The target is a DUF2695 domain-containing protein from Agrococcus.

Target sequence: MEDPAAAPIVAEAEAHIGELLALWLTPRPGECLPCFLHRSVEAFGCQNDLRFASRYRDLVAPRATRLRERLEACGGYCDCEALMNVFEPARHLWTPAYEEERPGGGAVCSDAEPPERMPPCGGVRRASTRPCGNWYALRRLYSGRLRRRRW

Starting minibinder: QKYDFDERIIKKLFKILYLIKYYKKTKISKRIIYKFKKILYFIYKFYYNKKHKKKIEKIIRELFLIEKQ

Structure prediction before any mutation:
């Protein structure tokens, strides 16, 4: 419980923390959309909407007026779905699949796994909504064909 | 101002540490320190540049010392 005499100091500390978080939620110069989403969702969790993608659009790519619609068309109805259904880490970042022989015969296979930590953003042009080289954009799987699409 | 994004983040982290340091014994609750510590660690996780990481590590060490008294 806070001492009443401490209330102005607590309010000042809370204000500076709020300013820090607002600054963190500002895309870096050249930072791509999925890199920004990744660190924003990591920091705050998904809020069940596209608030971080919308913030990116508002601050970085204001002319991309259909960004929300494009993300939703690919299965990204919230920021975490955008990271799961619209983007994926580029394949050179994955841990490769392998097979291991068991002592009793047979084989144990390990699927390729995505990276636990993304490398620094590779950069994009100003006002771009494209991923940097650390990511691919995915197509929705409703047609039975999976192909990467250009943004 | 002329500071880049990373320098602005680190400068703000030091500002918050400064407030905690100056008021630690009478004014700043453990709730605020916990909140700042959580933020500090997830920010640290996303830095790669050694210069920036060392500055954040200094902040982490000083916060730890404040918590011990």
């Amino acid at each position: 419980m806070e001492d009443p005499a401490a209330a102005p100091i607590v309010a000042e500390a809370e204000a500076h923390i709020g300013e820090l978080l607002a600054l963190w939620l500002t895309p870096r110069p050249g930072e791509c959309l999925p890199c920004f989403l990744h660190r924003s969702v990591e920091a705050f969790g998904c809020q069940n909407d596209l608030r971080f993608a919308s913030r990116y659009r508002d601050l970085v790519a204001p002319r991309a007026t259909r960004l929300r619609e494009r993300l939703e068309a690919c299965g990204g109805y919230c920021d975490c779905e955008a990271l799961m259904n619209v983007f994926e880490p580029a394949r050179h970042l994955w841990t490769p699949a392998y097979e291991e022989e068991r002592p009793g015969g047979g084989a144990v296979c390990s699927d390729a796994e995505p990276p636990e930590r993304m490398p620094p953003c590779g950069g994009v042009r100003r006002a771009s909504t494209r991923p940097c080289g650390n990511w691919y954009a995915l197509r929705r799987l409703y047609s039975g064909r999976l192909r990467r699409r250009r943004w | 101002q002329k500071y880049d994004f990373d320098e602005r983040i680190i400068k703000k982290l030091f500002k918050i540490l400064y407030l905690i340091k100056y008021y630690k014994k009478t004014k700043i609750s453990k709730r605020i320190i916990y909140k700042f510590k959580k933020i500090l660690y997830f920010i640290y996780k996303f830095y790669y540049n050694k210069k920036h990481k060392k500055k954040i590590e200094k902040i982490i060490r000083e916060l730890f010392l404040i918590e011990k008294q």

All structures and binding outcomes described here are computed rather than measured.

## Design 1: Q1N, I28K and K35F

In the starting binder, the first working design, Gln1 and Ile28 make no lasting target contact, while Lys35 in helix 2 rests against the target's Ile17. Together, Q1N, I28K and K35F are predicted to weaken binding. Lys28 reaches the target's Val10 and forms a salt bridge with its Glu2, but neither Asn1 nor Phe35 engages. Losing the Ile17 contact may be the cost, though no substitution is isolated. All three are dropped.

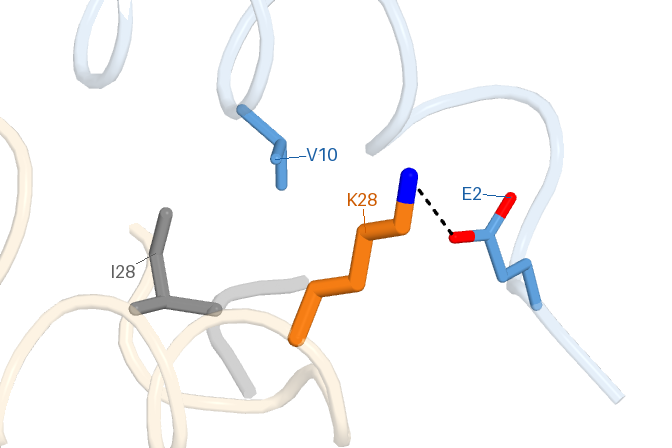
I28K near target Glu2 and Val10, with the old binder laid onto the new pose, the old side chain gray, the new one orange and target residues blue. Dashes in these pictures mark polar contacts in a single prediction; the discussion ignores those that don't recur across predictions.

## Design 2: F46H

The binder's Phe46, in helix 2, lies against target Trp24, His38, Arg39 and Glu42. When F46H is introduced, predicted binding is greatly weakened, and the substitution is discarded. No reliable pose emerges. A polar imidazole may sit poorly beside the tryptophan and these charged side chains.

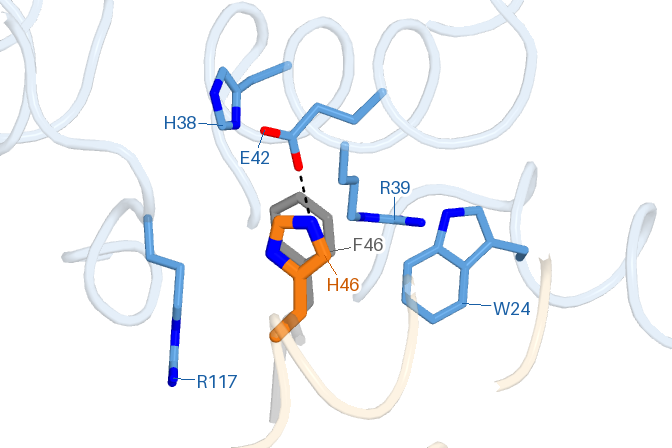
F46H with target Trp24, His38, Arg39, Glu42 and Arg117.

## Design 3: K2L, F5Y and I28K

In binder helix 1, Phe5 touches target Leu23, Trp24 and Arg28, while Lys2, like Ile28 in helix 2, has no stable partner. With K2L, F5Y and I28K, the modelled association is favored, and this becomes the working design. Tyr5 hydrogen-bonds to target Arg39 and to the backbone of Leu23, Trp24 and Thr26. Lys28 touches target Glu2, and Leu2 stays free. The added hydroxyl is a plausible source of the gain, but the credit belongs to the set.

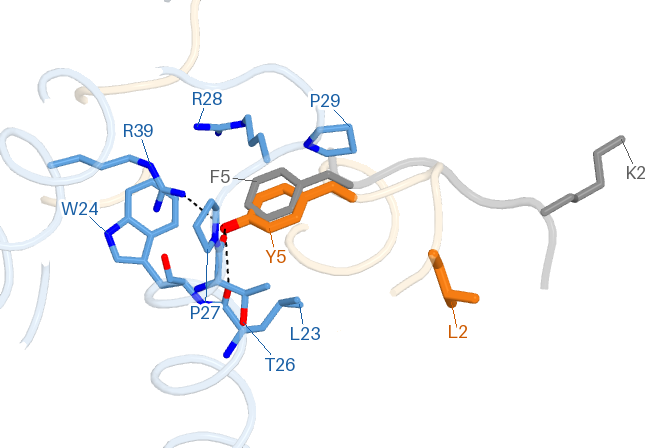
F5Y and K2L with target Leu23, Trp24, Thr26, Pro27, Arg28, Pro29 and Arg39.

## Design 4: K12N

Lys12 in binder helix 1 forms a salt bridge with target Glu19, hydrogen-bonds to His16 and touches Leu20. When K12N is modelled, the complex is destabilized, so the lysine stays. Asn12 keeps only Leu20, and the binder's Lys15 also loses target His16. Asparagine probably lacks the reach and charge this site favors.

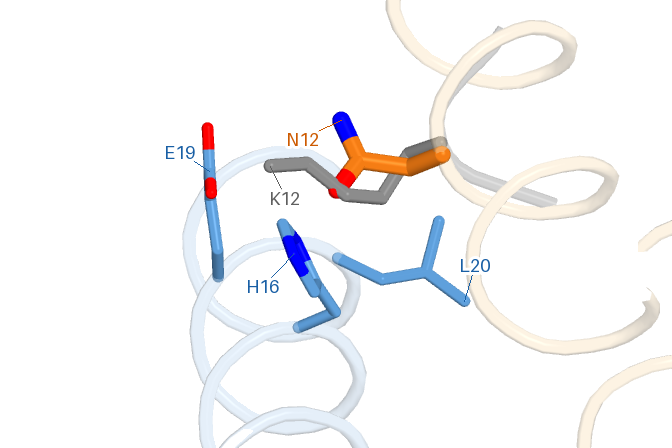
K12N with target His16, Glu19 and Leu20.

## Design 5: I9M, L13D and I39L

The binder's Ile9, Leu13 and Ile39 all meet target Leu20, with Ile9 also covering Leu23 and Trp24, and Ile39 covering Leu21. Combining I9M, L13D and I39L gives a large loss in predicted affinity, and none is kept. The complex cannot be modelled with confidence. Burying an aspartate against this hydrophobic patch is the likeliest problem, although the other two substitutions may contribute.

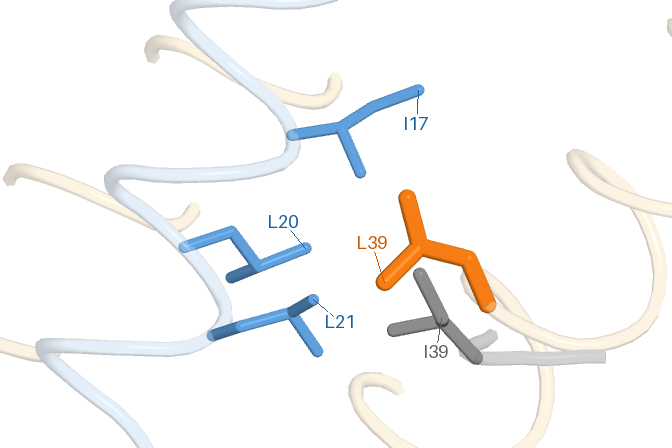
I39L with target Ile17, Leu20 and Leu21, the variant laid onto the earlier design's pose.

## Design 6: Y23A

Tyr23, in the loop after binder helix 1, leans on target Ala6, Ile9 and Val10. Y23A is predicted to make the binder more potent, and it joins the working design. Ala23 only grazes Ile9 and Val10. Elsewhere, binder Phe42 gains target Trp24, while binder Ile39 loses Leu20. Removing the ring may let the helices settle better, but the contacts give no clear explanation.

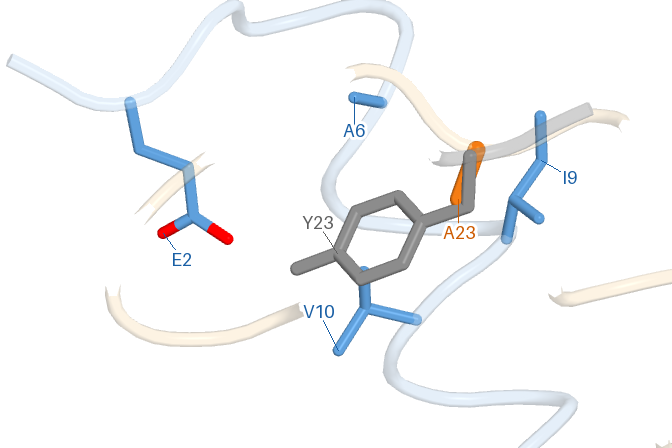
Y23A with target Glu2, Ala6, Ile9 and Val10.

## Design 7: F42N

Phe42 in binder helix 2 contacts target Trp24, Glu42 and Ala43. F42N leaves predicted binding about as it is and is not adopted. Asn42 touches Ala43 and hydrogen-bonds to its backbone, perhaps offsetting the lost ring. The binder's Tyr5 also loses its hydrogen bonds to the target backbone, so these may not be essential.

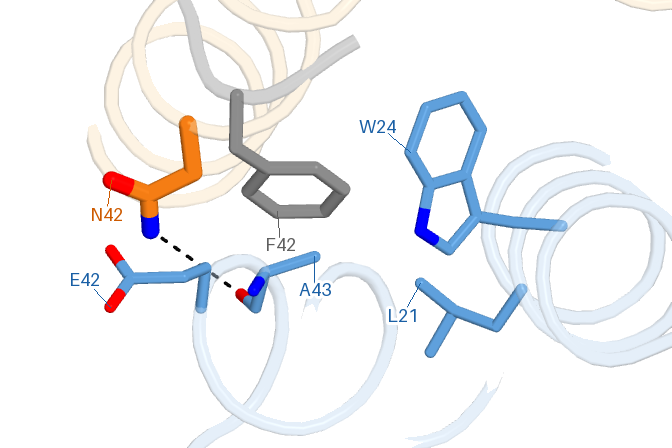
F42N with target Leu21, Trp24, Glu42 and Ala43.

## Design 8: K24E

The binder's loop residue Lys24 forms a salt bridge with target Asp3 and touches Ala6. When K24E is introduced, computed binding is essentially unchanged, and Lys24 is retained. Glu24 finds no lasting partner. A salt bridge near the target's N-terminus is probably exposed to water and worth little.

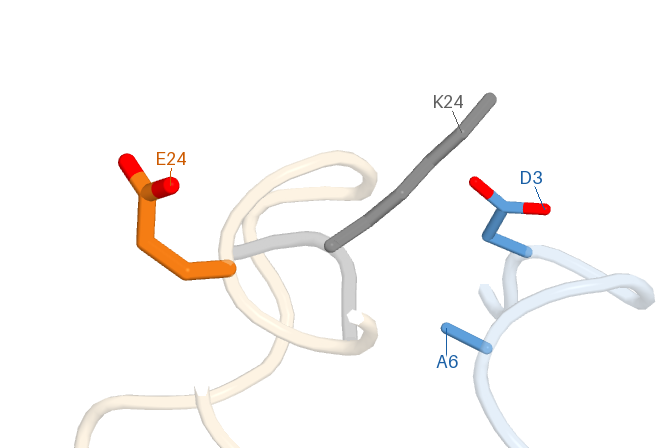
K24E with target Asp3 and Ala6.

## Design 9: K45Q

Lys45 in binder helix 2 forms a salt bridge with target Glu42, and its backbone hydrogen-bonds to Arg117. With K45Q, the predicted association is disfavored, so the working design stands. Gln45 merely brushes Arg117. The binder's Phe46 also loses target His38 and Glu42, and its Tyr47 loses a backbone hydrogen bond to Arg117. The charge pair seems to hold this end of the helix in place.

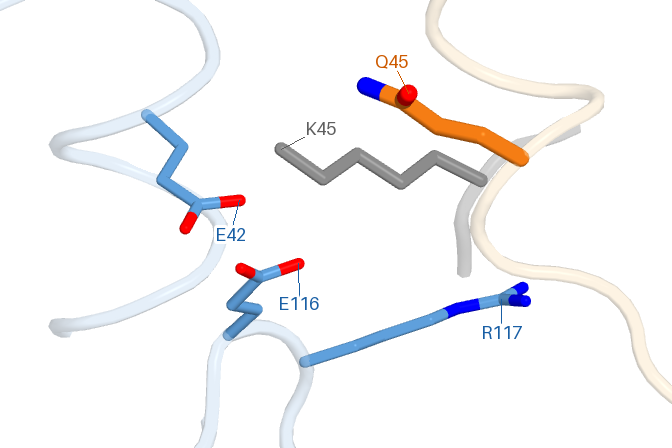
K45Q with target Glu42, Glu116 and Arg117.

## Design 10: Y47I

Tyr47, in the loop after binder helix 2, touches target Trp24 and hydrogen-bonds to Arg28 and, through its backbone, to Arg117. When Y47I is modelled, the complex is stabilized, and the substitution is carried forward. Ile47 makes little contact, and neighboring binder residues release Arg117, but the backbone of binder Phe46 now hydrogen-bonds to target Arg28. The smaller side chain may make room for that bond.

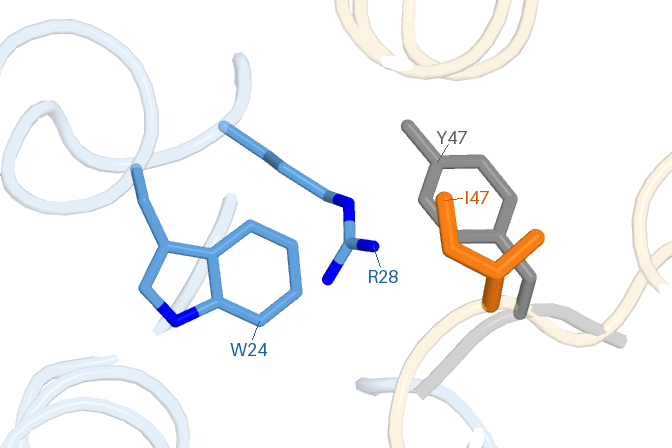
Y47I with target Trp24 and Arg28.

## Design 11: F46A

The binder's Phe46 still lies against target Trp24, His38, Arg39 and Glu42. F46A gives no real change in predicted affinity and is set aside. Ala46 keeps Trp24, Arg39 and the backbone bond to Arg28, while binder Tyr5 gains contact with Trp24. The ring therefore looks dispensable here. Histidine's penalty may reflect polarity rather than lost packing, though it arose in an earlier background.

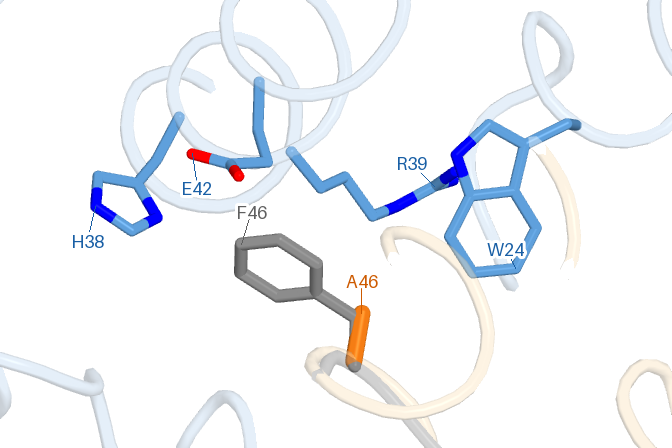
F46A with target Trp24, His38, Arg39 and Glu42.

## Design 12: Y41L

Tyr41 in binder helix 2 only skims target Glu42. Y41L is expected to leave the binder about equally potent, and it is not kept. Leu41 has no persistent contact, consistent with a position outside the main interface.

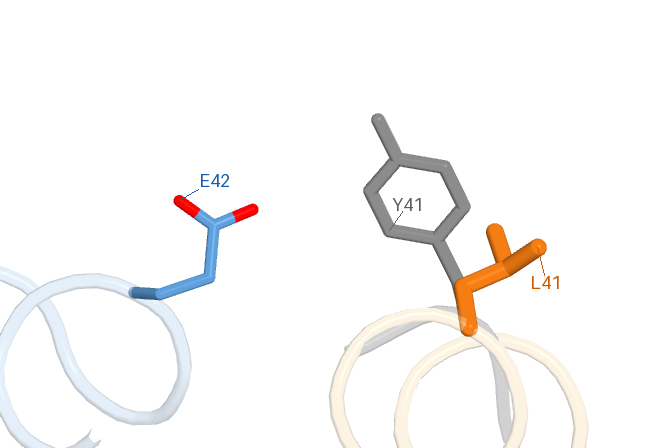
Y41L with target Glu42.

## Design 13: K28N

The binder's Lys28 now rests on target Val10. K28N leaves modelled binding much the same, and the lysine remains. Asn28 also touches Val10, suggesting that charge matters little here. The nearby binder loop trades contacts: Tyr22 and Thr26 reach target Ile9 and Ala6 respectively, while Lys24 lets go.

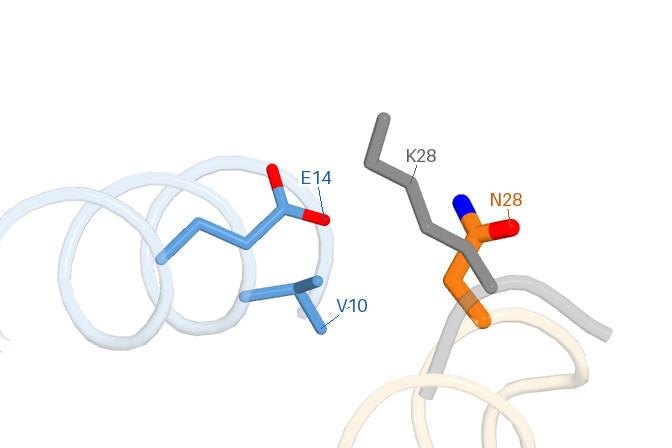
K28N with target Val10 and Glu14.

## Design 14: F42Y

The binder's Phe42 sits against target Trp24 and Ala43. When F42Y is introduced, predicted binding holds about level, and the working design is unchanged. Tyr42 gives up Trp24, which binder Ile39 picks up, and hydrogen-bonds to the backbone of target Glu42. As with asparagine, a polar bond appears to balance altered packing.

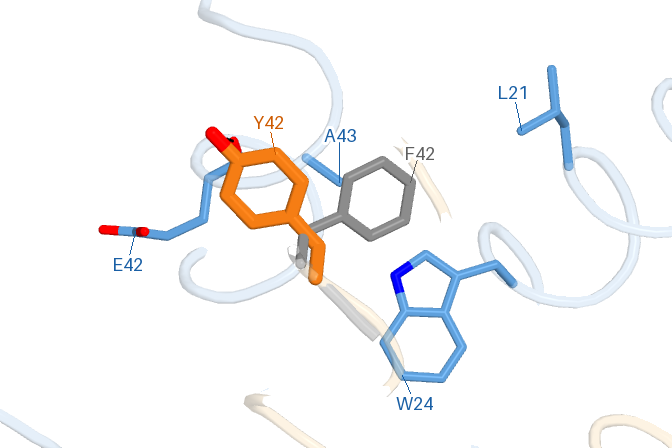
F42Y with target Leu21, Trp24, Glu42 and Ala43.

## Design 15: L19I

Leu19 in binder helix 1 covers target Ile9, Glu12, Ala13 and His16. With L19I, the computed association is on par with the working design, which keeps leucine. Ile19 retains all but Ile9, and the binder's Lys12 loses its hydrogen bond to His16. Similar hydrophobic bulk is probably sufficient.

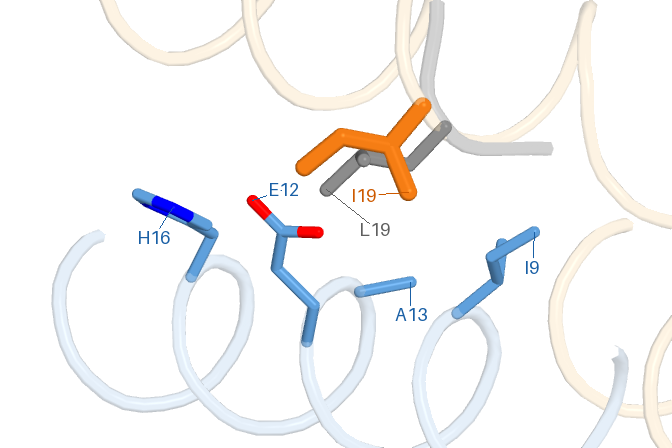
L19I with target Ile9, Glu12, Ala13 and His16.

## Design 16: Y48L

The binder's loop residue Tyr48 lies on target Pro119 and Pro120 and hydrogen-bonds to the backbone of Met118. When Y48L is modelled, the complex is strongly destabilized, and the substitution is rejected. Leu48 touches only Pro120, and binder Phe46 loses target His38 and its bond to Arg28. Tyrosine likely anchors the loop by combining a flat ring that suits prolines with a hydroxyl that reaches the backbone.

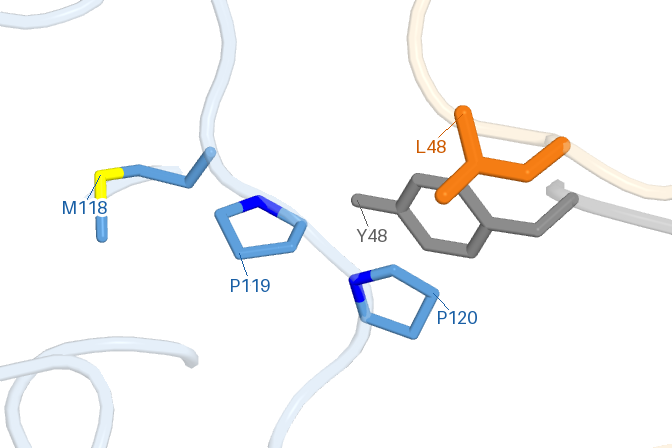
Y48L with target Met118, Pro119 and Pro120.

## The resulting binder

The best overall is design 10, carrying K2L, F5Y, Y23A, I28K and Y47I. It is predicted to bind far better than the start, with a confidently modelled interface.

Final sequence: QLYDYDERIIKKLFKILYLIKYAKKTKKSKRIIYKFKKILYFIYKFIYNKKHKKKIEKIIRELFLIEKQ

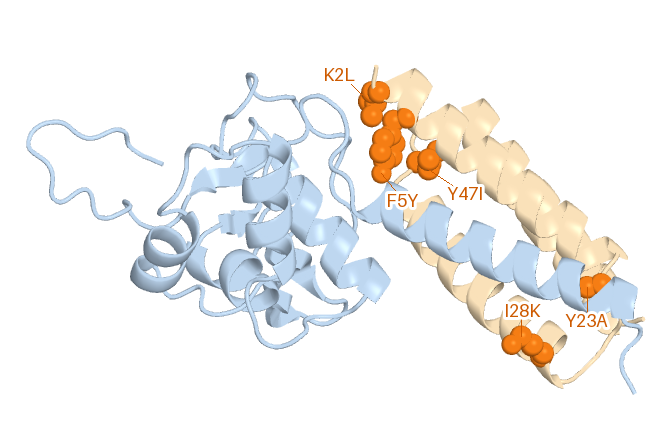
The final complex, with the target pale blue, the binder pale orange and side chains that differ from the start as orange spheres.

## What the target favors

The predictions favor a hydrophobic face, formed by binder Ile9, Ile16, Leu19, Ile39 and Ile43, along the target helix that carries Ile17, Leu20, Leu21 and Trp24. Acidic residues beside it, as at binder position 13, are best avoided, though that evidence comes from a combined change.

Around this face, the clearest preferences are for binder Tyr48 against the target's Met118 to Pro120, and for long, positive side chains at binder positions 12 and 45, paired with target Glu19 and Glu42. Leucine at 48 and neutral amides at 12 or 45 all lower predicted binding. Tyrosine at 5 looks useful but was never tested alone.

Alanine at binder position 23 and isoleucine at 47 are favored over tyrosine, despite making fewer contacts. Position 46 accepts phenylalanine or alanine, while histidine is strongly disfavored. Positions 24, 28, 41 and 42 tolerate the substitutions tried and appear to offer the most freedom.